Substitutions in a minibinder against a Teredinibacter turnerae protein

Target, a DUF6795 domain-containing protein: MNKKSPLIAILLIFLLLRESYAMSTNKFATDCLFSSISGVITQNGVPVVGATLKRSASKAHTSGEIVDEVTTDDKGYFSMPALYERNVIARVLPMEFAISQKIVLTYNGNEYDMWTGVKRKREENAEANGAPLIVQCDLTNERKLKQVNGNPIFSICTWGAEEDAALDIPPPEPDDE

Starting binder, 79 residues: MLDLDGVTPRDVRQALRWGRAYFDKNHPDDLSEDDAIRRLANQAFDLYVGYTGKPANPALMEALFEAAKDEVAEMRAAQ

Predicted structure:
């Protein structure tokens, strides 16, 4: 079977290159669900070694969830990569980006709610206003609300991002109010 | 979410209390009614998820959006 017109082959190659190029350079079509996060875990200032960090990122509008896990090293350090997804859903649904982020730390049979929040910006590092998300977390800290770049995060961690305006929210209602 | 994992009227009310407290101090001056509804519902949802640690779900987001319509209408009627 001889080759057809070189124009057809050129068009097919061009279409394939266009798709490959779009996939490799399409940073605007890739959502960051949870930025890369690294740091140190301590307890009363003492490094926490061998703690398990379980992370999840779930979409507010669907049941999808991505989960990963890491263990602190012999100096209490950890590192977790960024979690990404293609924003195919944005093509068919209203564009409310909302990713529930959670990290639960397990150490010596105890669980700690290390990080709970909703990421509202698609960009990587939005949780740290564009800087790398590098945290310091002491297990004796109380969870505090920190809102950065429109992302409210309740965490025992601190990081070097400037907060939005201070939040003054009321406590939970008592039962039977 | 999908199921009834306990999205109750109390959950919605509590989320709106938190969202309203933040909204009253942190919103642009010239919001349209629709933008105010969306902003309040989103803030209520985000604060509820963060404060309670409960999983996010579409049923809560939808309930908050509907409740935010009533809340914004009342806020603007009182002005």
């Amino acid at each position: 079977m001889n080759k057809k017109s070189p124009l057809i082959a050129i068009l097919l190659i061009f279409l394939l290159l266009r798709e490959s190029y779009a996939m490799s350079t399409n940073k605007f079509a890739t959502d960051c669900l949870f930025s890369s996060i690294s740091g140190v875990i301590t307890q009363n200032g003492v490094p926490v070694v061998g703690a398990t960090l379980k992370r999840s990122a779930s979409k507010a509008h669907t049941s999808g969830e991505i989960v990963d896990e890491v263990t602190t090293d012999d100096k209490g350090y950890f590192s977790m990569p960024a979690l990404y997804e293609r924003n195919v859903i944005a093509r068919v649904l209203p564009m409310e980006f909302a990713i529930s982020q959670k990290i639960v730390l397990t150490y010596n049979g105890n669980e700690y709610d290390m990080w709970t929040g909703v990421k509202r910006k698609r960009e990587e590092n939005a949780e740290a206003n564009g800087a790398p998300l590098i945290v310091q977390c002491d297990l004796t800290n109380e969870r505090k609300l920190k809102q950065v770049n429109g992302n409210p995060i309740f965490s025992i961690c601190t990081w070097g991002a400037e907060e939005d305006a201070a939040l003054d929210i009321p406590p939970p209602e008592p039962d039977d109010e | 979410m999908l199921d009834l994992d306990g999205v109750t009227p109390r959950d919605v009310r509590q989320a709106l209390r938190w969202g309203r407290a933040y909204f009253d101090k942190n919103h642009p001056d010239d919001l349209s009614e629709d933008d105010a509804i969306r902003r309040l519902a989103n803030q209520a949802f985000d604060l509820y998820v963060g404060y309670t640690g409960k999983p996010a779900n579409p049923a809560l987001m939808e309930a908050l959006f509907e409740a935010a319509k009533d809340e914004v209408a009342e806020m603007r009627a009182a002005q």

The target's site spans strands bearing V118, L145, P152 and F154, loops bearing A60, E96 and R120, and a proline-rich, acidic tail running on from L167. The binder's first helix lies mainly along the tail, its second crosses the strands, and the turn into its third meets A60 and H61. All structures and effects on binding here are computed estimates, not measurements. Each step modifies the incumbent, the best design so far, and is compared with it.

1. Y22→W, in helix 1, is predicted to improve binding and is carried forward. The tyrosine hydrogen-bonds to target Q147 and rests against Q147 and L167, whereas tryptophan keeps only the L167 contact. Its larger ring may suit that nonpolar neighbor, though the contacts alone do not explain the gain.

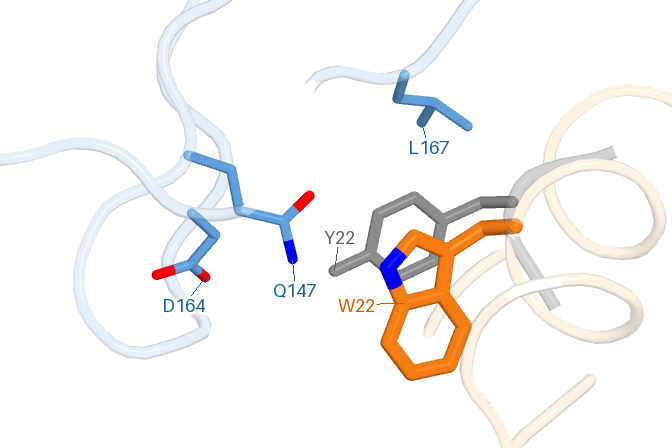
Y22→W near Q147, D164 and L167, with the old side chain gray, the new one orange and target residues blue. Each close-up shows one of several predicted models, with close polar atoms joined by dashes; a bond that most other predictions lack is treated as absent in the text.

2. R10→H, Q14→M, N42→D and Y51→L together give a far poorer predicted binder, with no reliable placement on the target. In the incumbent, R10 and Q14 hydrogen-bond to the tail's backbone, N42 bonds to target E96 and R120, and Y51 lies against F154 and P172. Both helices change, so no single substitution can be blamed.

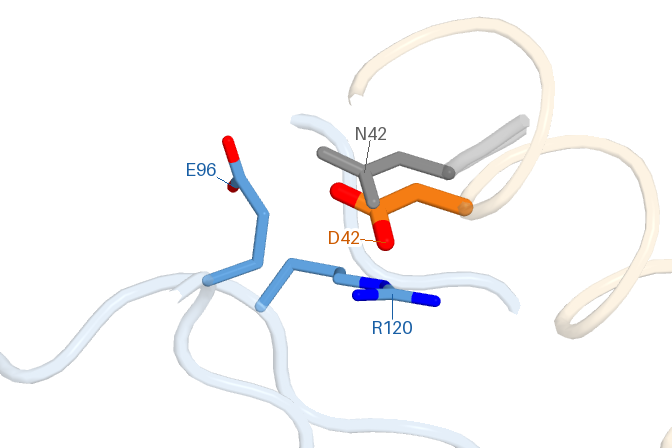
N42→D beside target E96 and R120.

3. A56→Y, in the loop after helix 2, leaves predicted binding about the same and is not kept. Tyrosine touches target A60, just as alanine does. Elsewhere, binder L47 gains target P152 while F45 loses A60, so the ring seems to bring no net benefit.

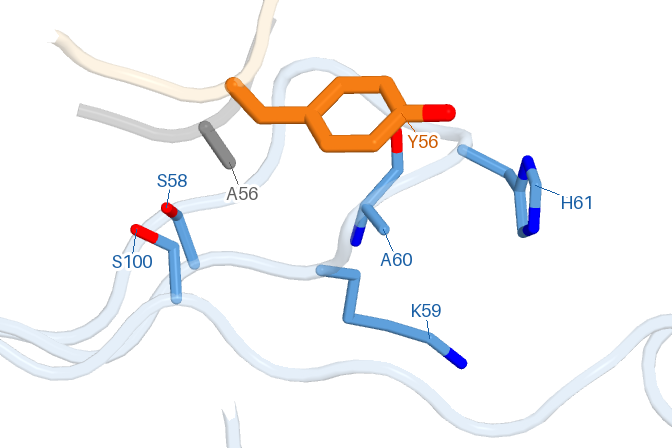
A56→Y near target K59, A60, H61 and S100.

4. L47→N with K54→I is predicted to weaken binding. L47, in helix 2, grazes a nonpolar patch of target L145, P152, F154, L167 and I169, while asparagine brushes only L145 and I169. The loop residue at 54 loses a faint contact with S100. A polar amide probably suits the patch badly, but its effect is not isolated.

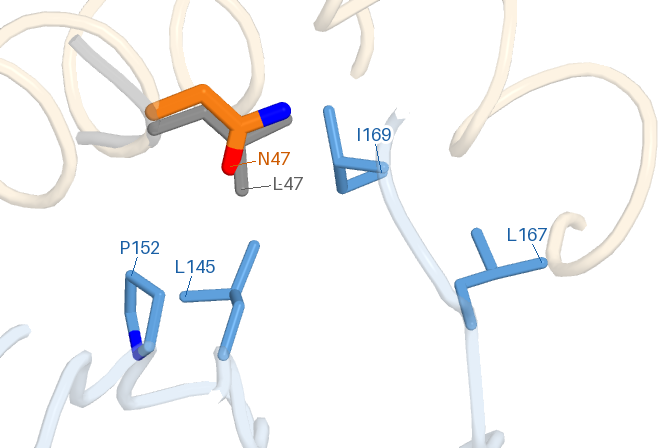
L47→N among target L145, P152, L167 and I169.

5. R10→V, Q14→M, A21→I and N42→D make a poorer predicted binder. Hydrogen bonds from positions 10 and 14 to the tail disappear, position 21 leaves target P170, and binder R17 loses its hold on P171 and E173. D42 gains a salt bridge to target R120 but sits near the like-charged E96. The weakened grip on the tail and this repulsion could both contribute.

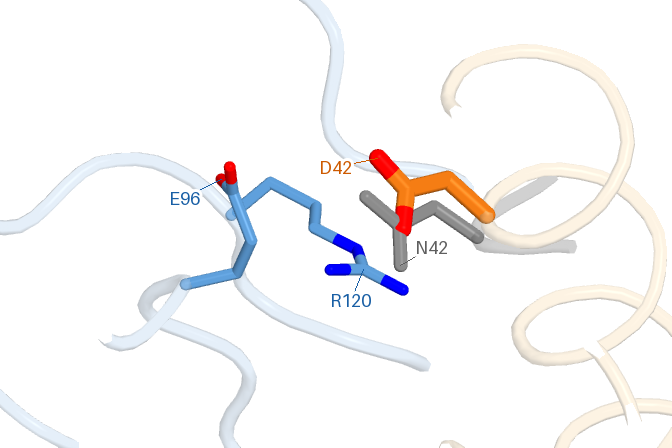
N42→D with target E96 and R120.

6. N42→Y alone is predicted to impair binding severely, and the binder has no dependable pose. Asparagine, in helix 2, hydrogen-bonds to target E96 and to the backbone of R120. Its small amide can both donate and accept hydrogen bonds, and a bulky ring probably cannot fit in its place.

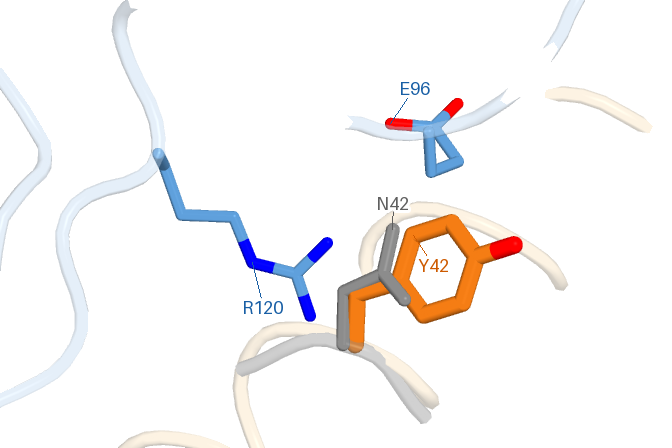
N42→Y beside target E96 and R120.

7. With F45→V and V49→A, both in helix 2, the design is a poorer predicted binder. Position 45 loses target A60, and position 49 exchanges packing on V118 for a faint touch of T116. Salt bridges and packing also shift at a distance, with binder R17 losing its bridge to E173. Shrinking both side chains likely leaves the surface less well covered.

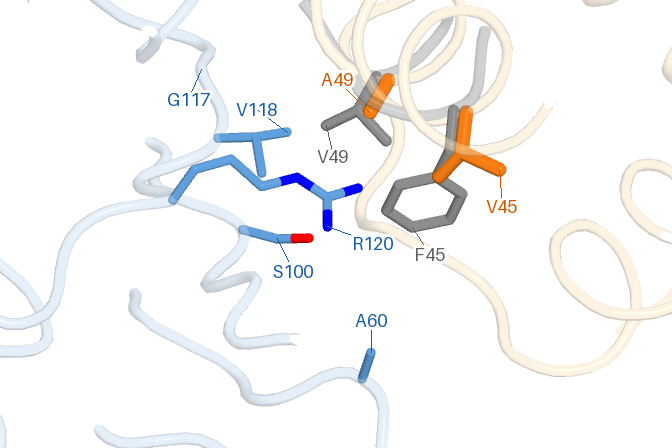
F45→V and V49→A near target A60, V118 and R120.

8. R17→P, N42→D, D46→N and L47→A are predicted to weaken binding greatly, leaving no trustworthy pose. The incumbent's R17 forms a salt bridge with target E173, and its D46 forms one with R120 while packing on V118 and P152. Neither replacement carries a charge, proline tends to disrupt helices, and alanine offers the nonpolar patch little. These causes cannot be separated.

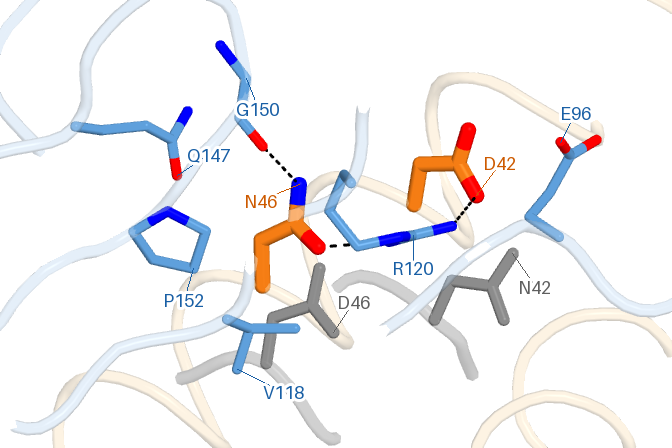
D46→N and N42→D near target E96, V118, R120 and P152.

9. R17→Y with A56→E is predicted to impair binding. Tyrosine still lies against target P170 and E173, but lacks arginine's salt bridge to E173 and hydrogen bond to the P171 backbone. Position 56 moves from A60 to S100, and binder G53 loses its bond to K102. Removing positive charge beside the acidic tail is one plausible cause.

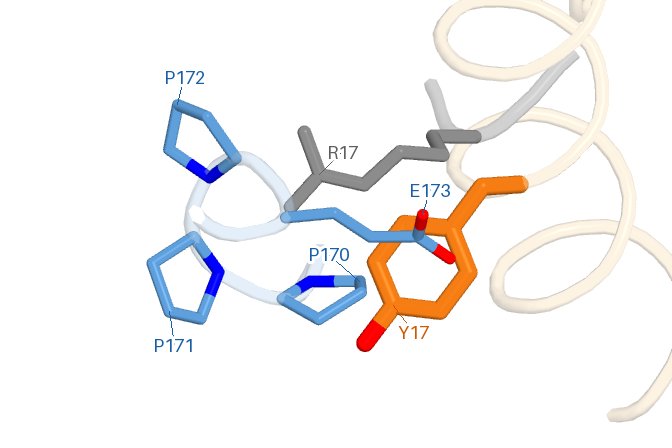
R17→Y along target P170, P171, P172 and E173.

10. F45→H and P58→E yield a better predicted binder, which becomes the incumbent. Histidine trades packing on target A60 for a hydrogen bond to R120. At the start of helix 3, glutamate keeps proline's contact with H61 but not with T62. Binder L47 also settles against P152. Polar side chains may suit these polar neighbors, though either substitution could account for the gain.

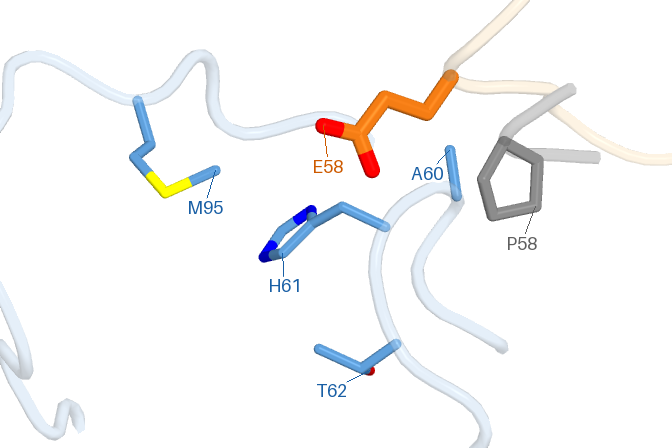
P58→E near target A60, H61 and T62.

11. A56→Y, tried on the new incumbent, is predicted to strengthen binding and is retained. Tyrosine keeps the A60 contact and a backbone hydrogen bond to target S100, and adds packing on A98. Binder E58 gains hydrogen bonds to H61. Since the same substitution is neutral in step 3, its value appears to depend on the changes at 45 and 58.

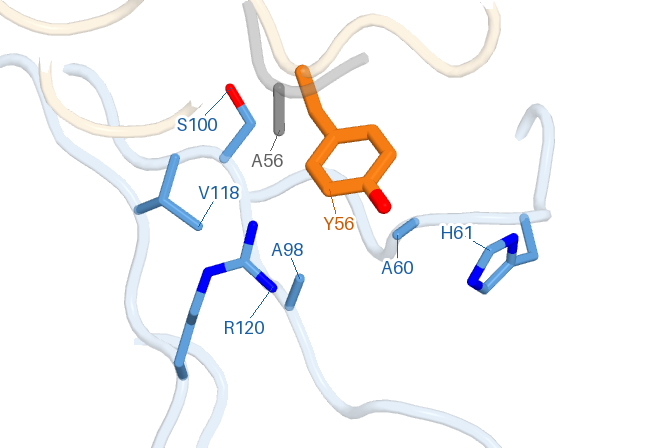
A56→Y near target A60, H61, A98 and S100.

12. D29→Q, Q43→W, Y51→F and E74→R are together predicted to improve binding, and all are carried forward. Positions 29 and 74 make no lasting target contact before or after. In helix 2, W43 hydrogen-bonds to the backbone of target G150, which glutamine only grazes. F51 keeps F154 and gains L167, giving up L145, I169 and P172. Binder W18 leaves P170 and picks up L167, while W22 gains L145 and G150. This regrouping of aromatic rings around nonpolar residues may explain the result, but no one substitution earns the credit.

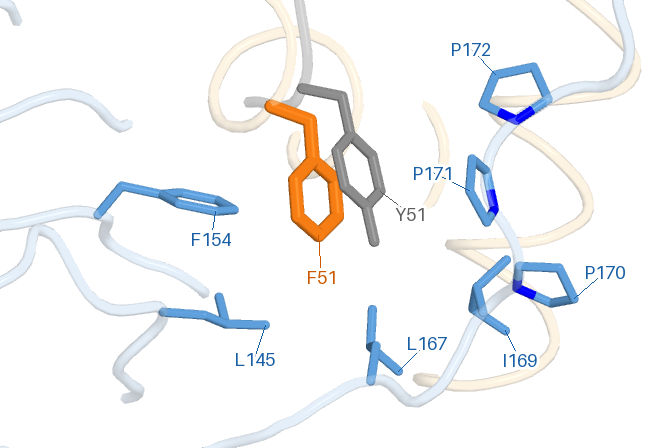
Y51→F among target L145, F154, L167 and I169.

13. W18→K, in helix 1, makes no appreciable difference to predicted binding, so W18 stays. Lysine packs on target L167 and I169 as tryptophan does, presumably through its hydrocarbon stem. Elsewhere, bonds from binder N26 to Q147 and from R38 to E96 lapse without evident cost.

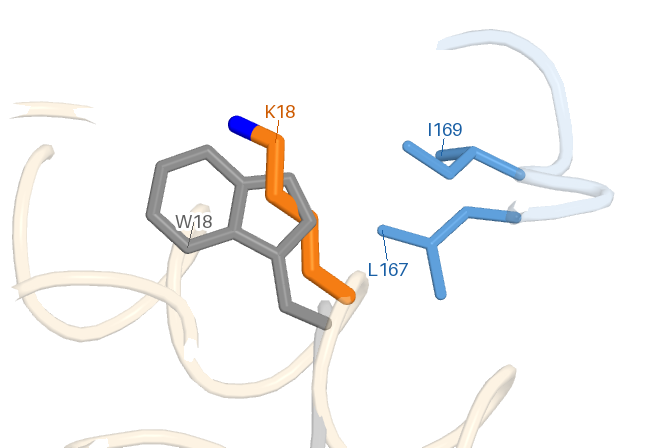
W18→K against target L167 and I169.

14. F51→L with E58→I gives a poorer predicted binder. Leucine retains target F154 but loses L167, while isoleucine leaves H61 and only skims A60 and L93. Binder Y56 also loses its backbone bond to S100. The shorter reach at 51, the loss of polarity at 58, or both may be responsible.

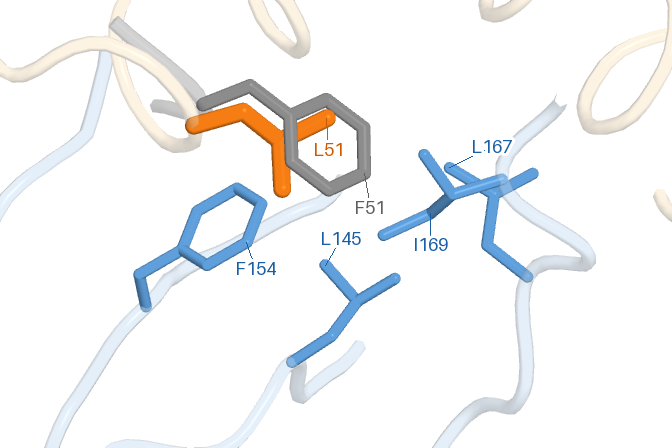
F51→L near target L145, F154, L167 and I169.

15. H45→Q and M61→H leave predicted binding essentially unchanged and are not adopted. In this incumbent, H45 only brushes target V118 and R120, and M61, in helix 3, only brushes R120. Neither replacement makes a steady contact, which suggests that the hydrogen bond from step 10 is dispensable by now.

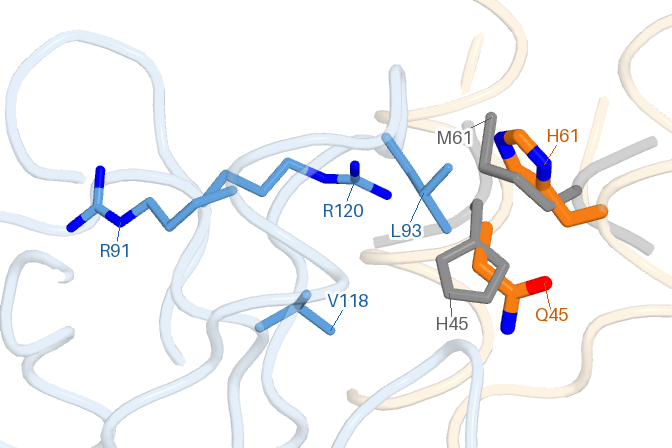
H45→Q and M61→H near target L93, V118 and R120.

16. R13→K, K25→V, N26→E and L47→F produce a much poorer predicted binder. In helix 1, position 13 loses a faint contact with target E177, and positions 25 and 26 lose hydrogen bonds to the A166 backbone and Q147. Leucine at 47 packs on L145, P152, F154 and L167, whereas phenylalanine keeps only L145. Binder W22 also leaves G150. The ring may be too bulky, although the lost hydrogen bonds could matter as much.

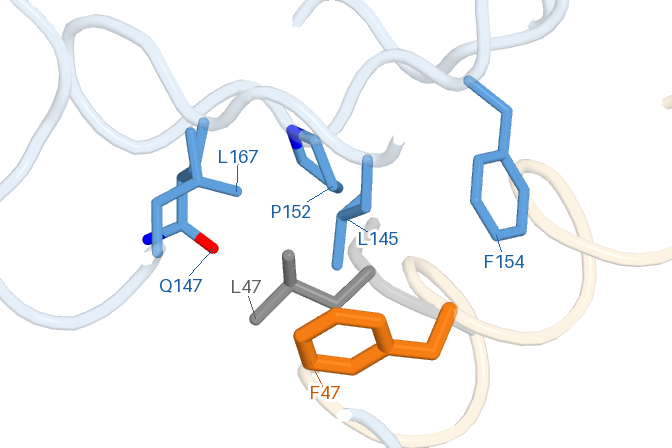
L47→F among target L145, P152, F154 and L167.

The best design overall comes from step 12. It carries Y22→W, D29→Q, Q43→W, F45→H, Y51→F, A56→Y, P58→E and E74→R, and is a far better predicted binder than the start, with a confidently modelled interface.

Final binder: MLDLDGVTPRDVRQALRWGRAWFDKNHPQDLSEDDAIRRLANWAHDLYVGFTGKPYNEALMEALFEAAKDEVARMRAAQ

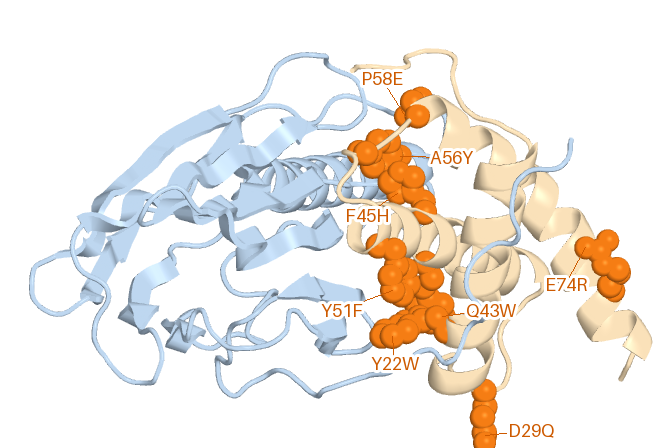
The final complex, with the target pale blue, the binder pale orange and side chains that differ from the start as orange spheres.

The predictions favor a nonpolar center, with binder W22, L47 and F51 covering the target's L145, P152, F154 and L167, and V49 on V118. Position 18 accepts either tryptophan or lysine against L167 and I169. Around this center they favor well-placed polar groups: a small amide at 42 and an acid at 46 by target R120, arginine at 17 along the tail, and hydrogen-bonding side chains at 25, 26 and 43. At the A60 and H61 edge, Y56 helps once H45 and E58 are present.

The clearest thing to avoid is tyrosine at 42. Designs also fare worse in the predictions with an acid at 42, asparagine, alanine or phenylalanine at 47, leucine at 51, smaller side chains at both 45 and 49, or the tail-facing arginines at 10 or 17 replaced. These warnings are less certain, because each comes from substitutions made in combination.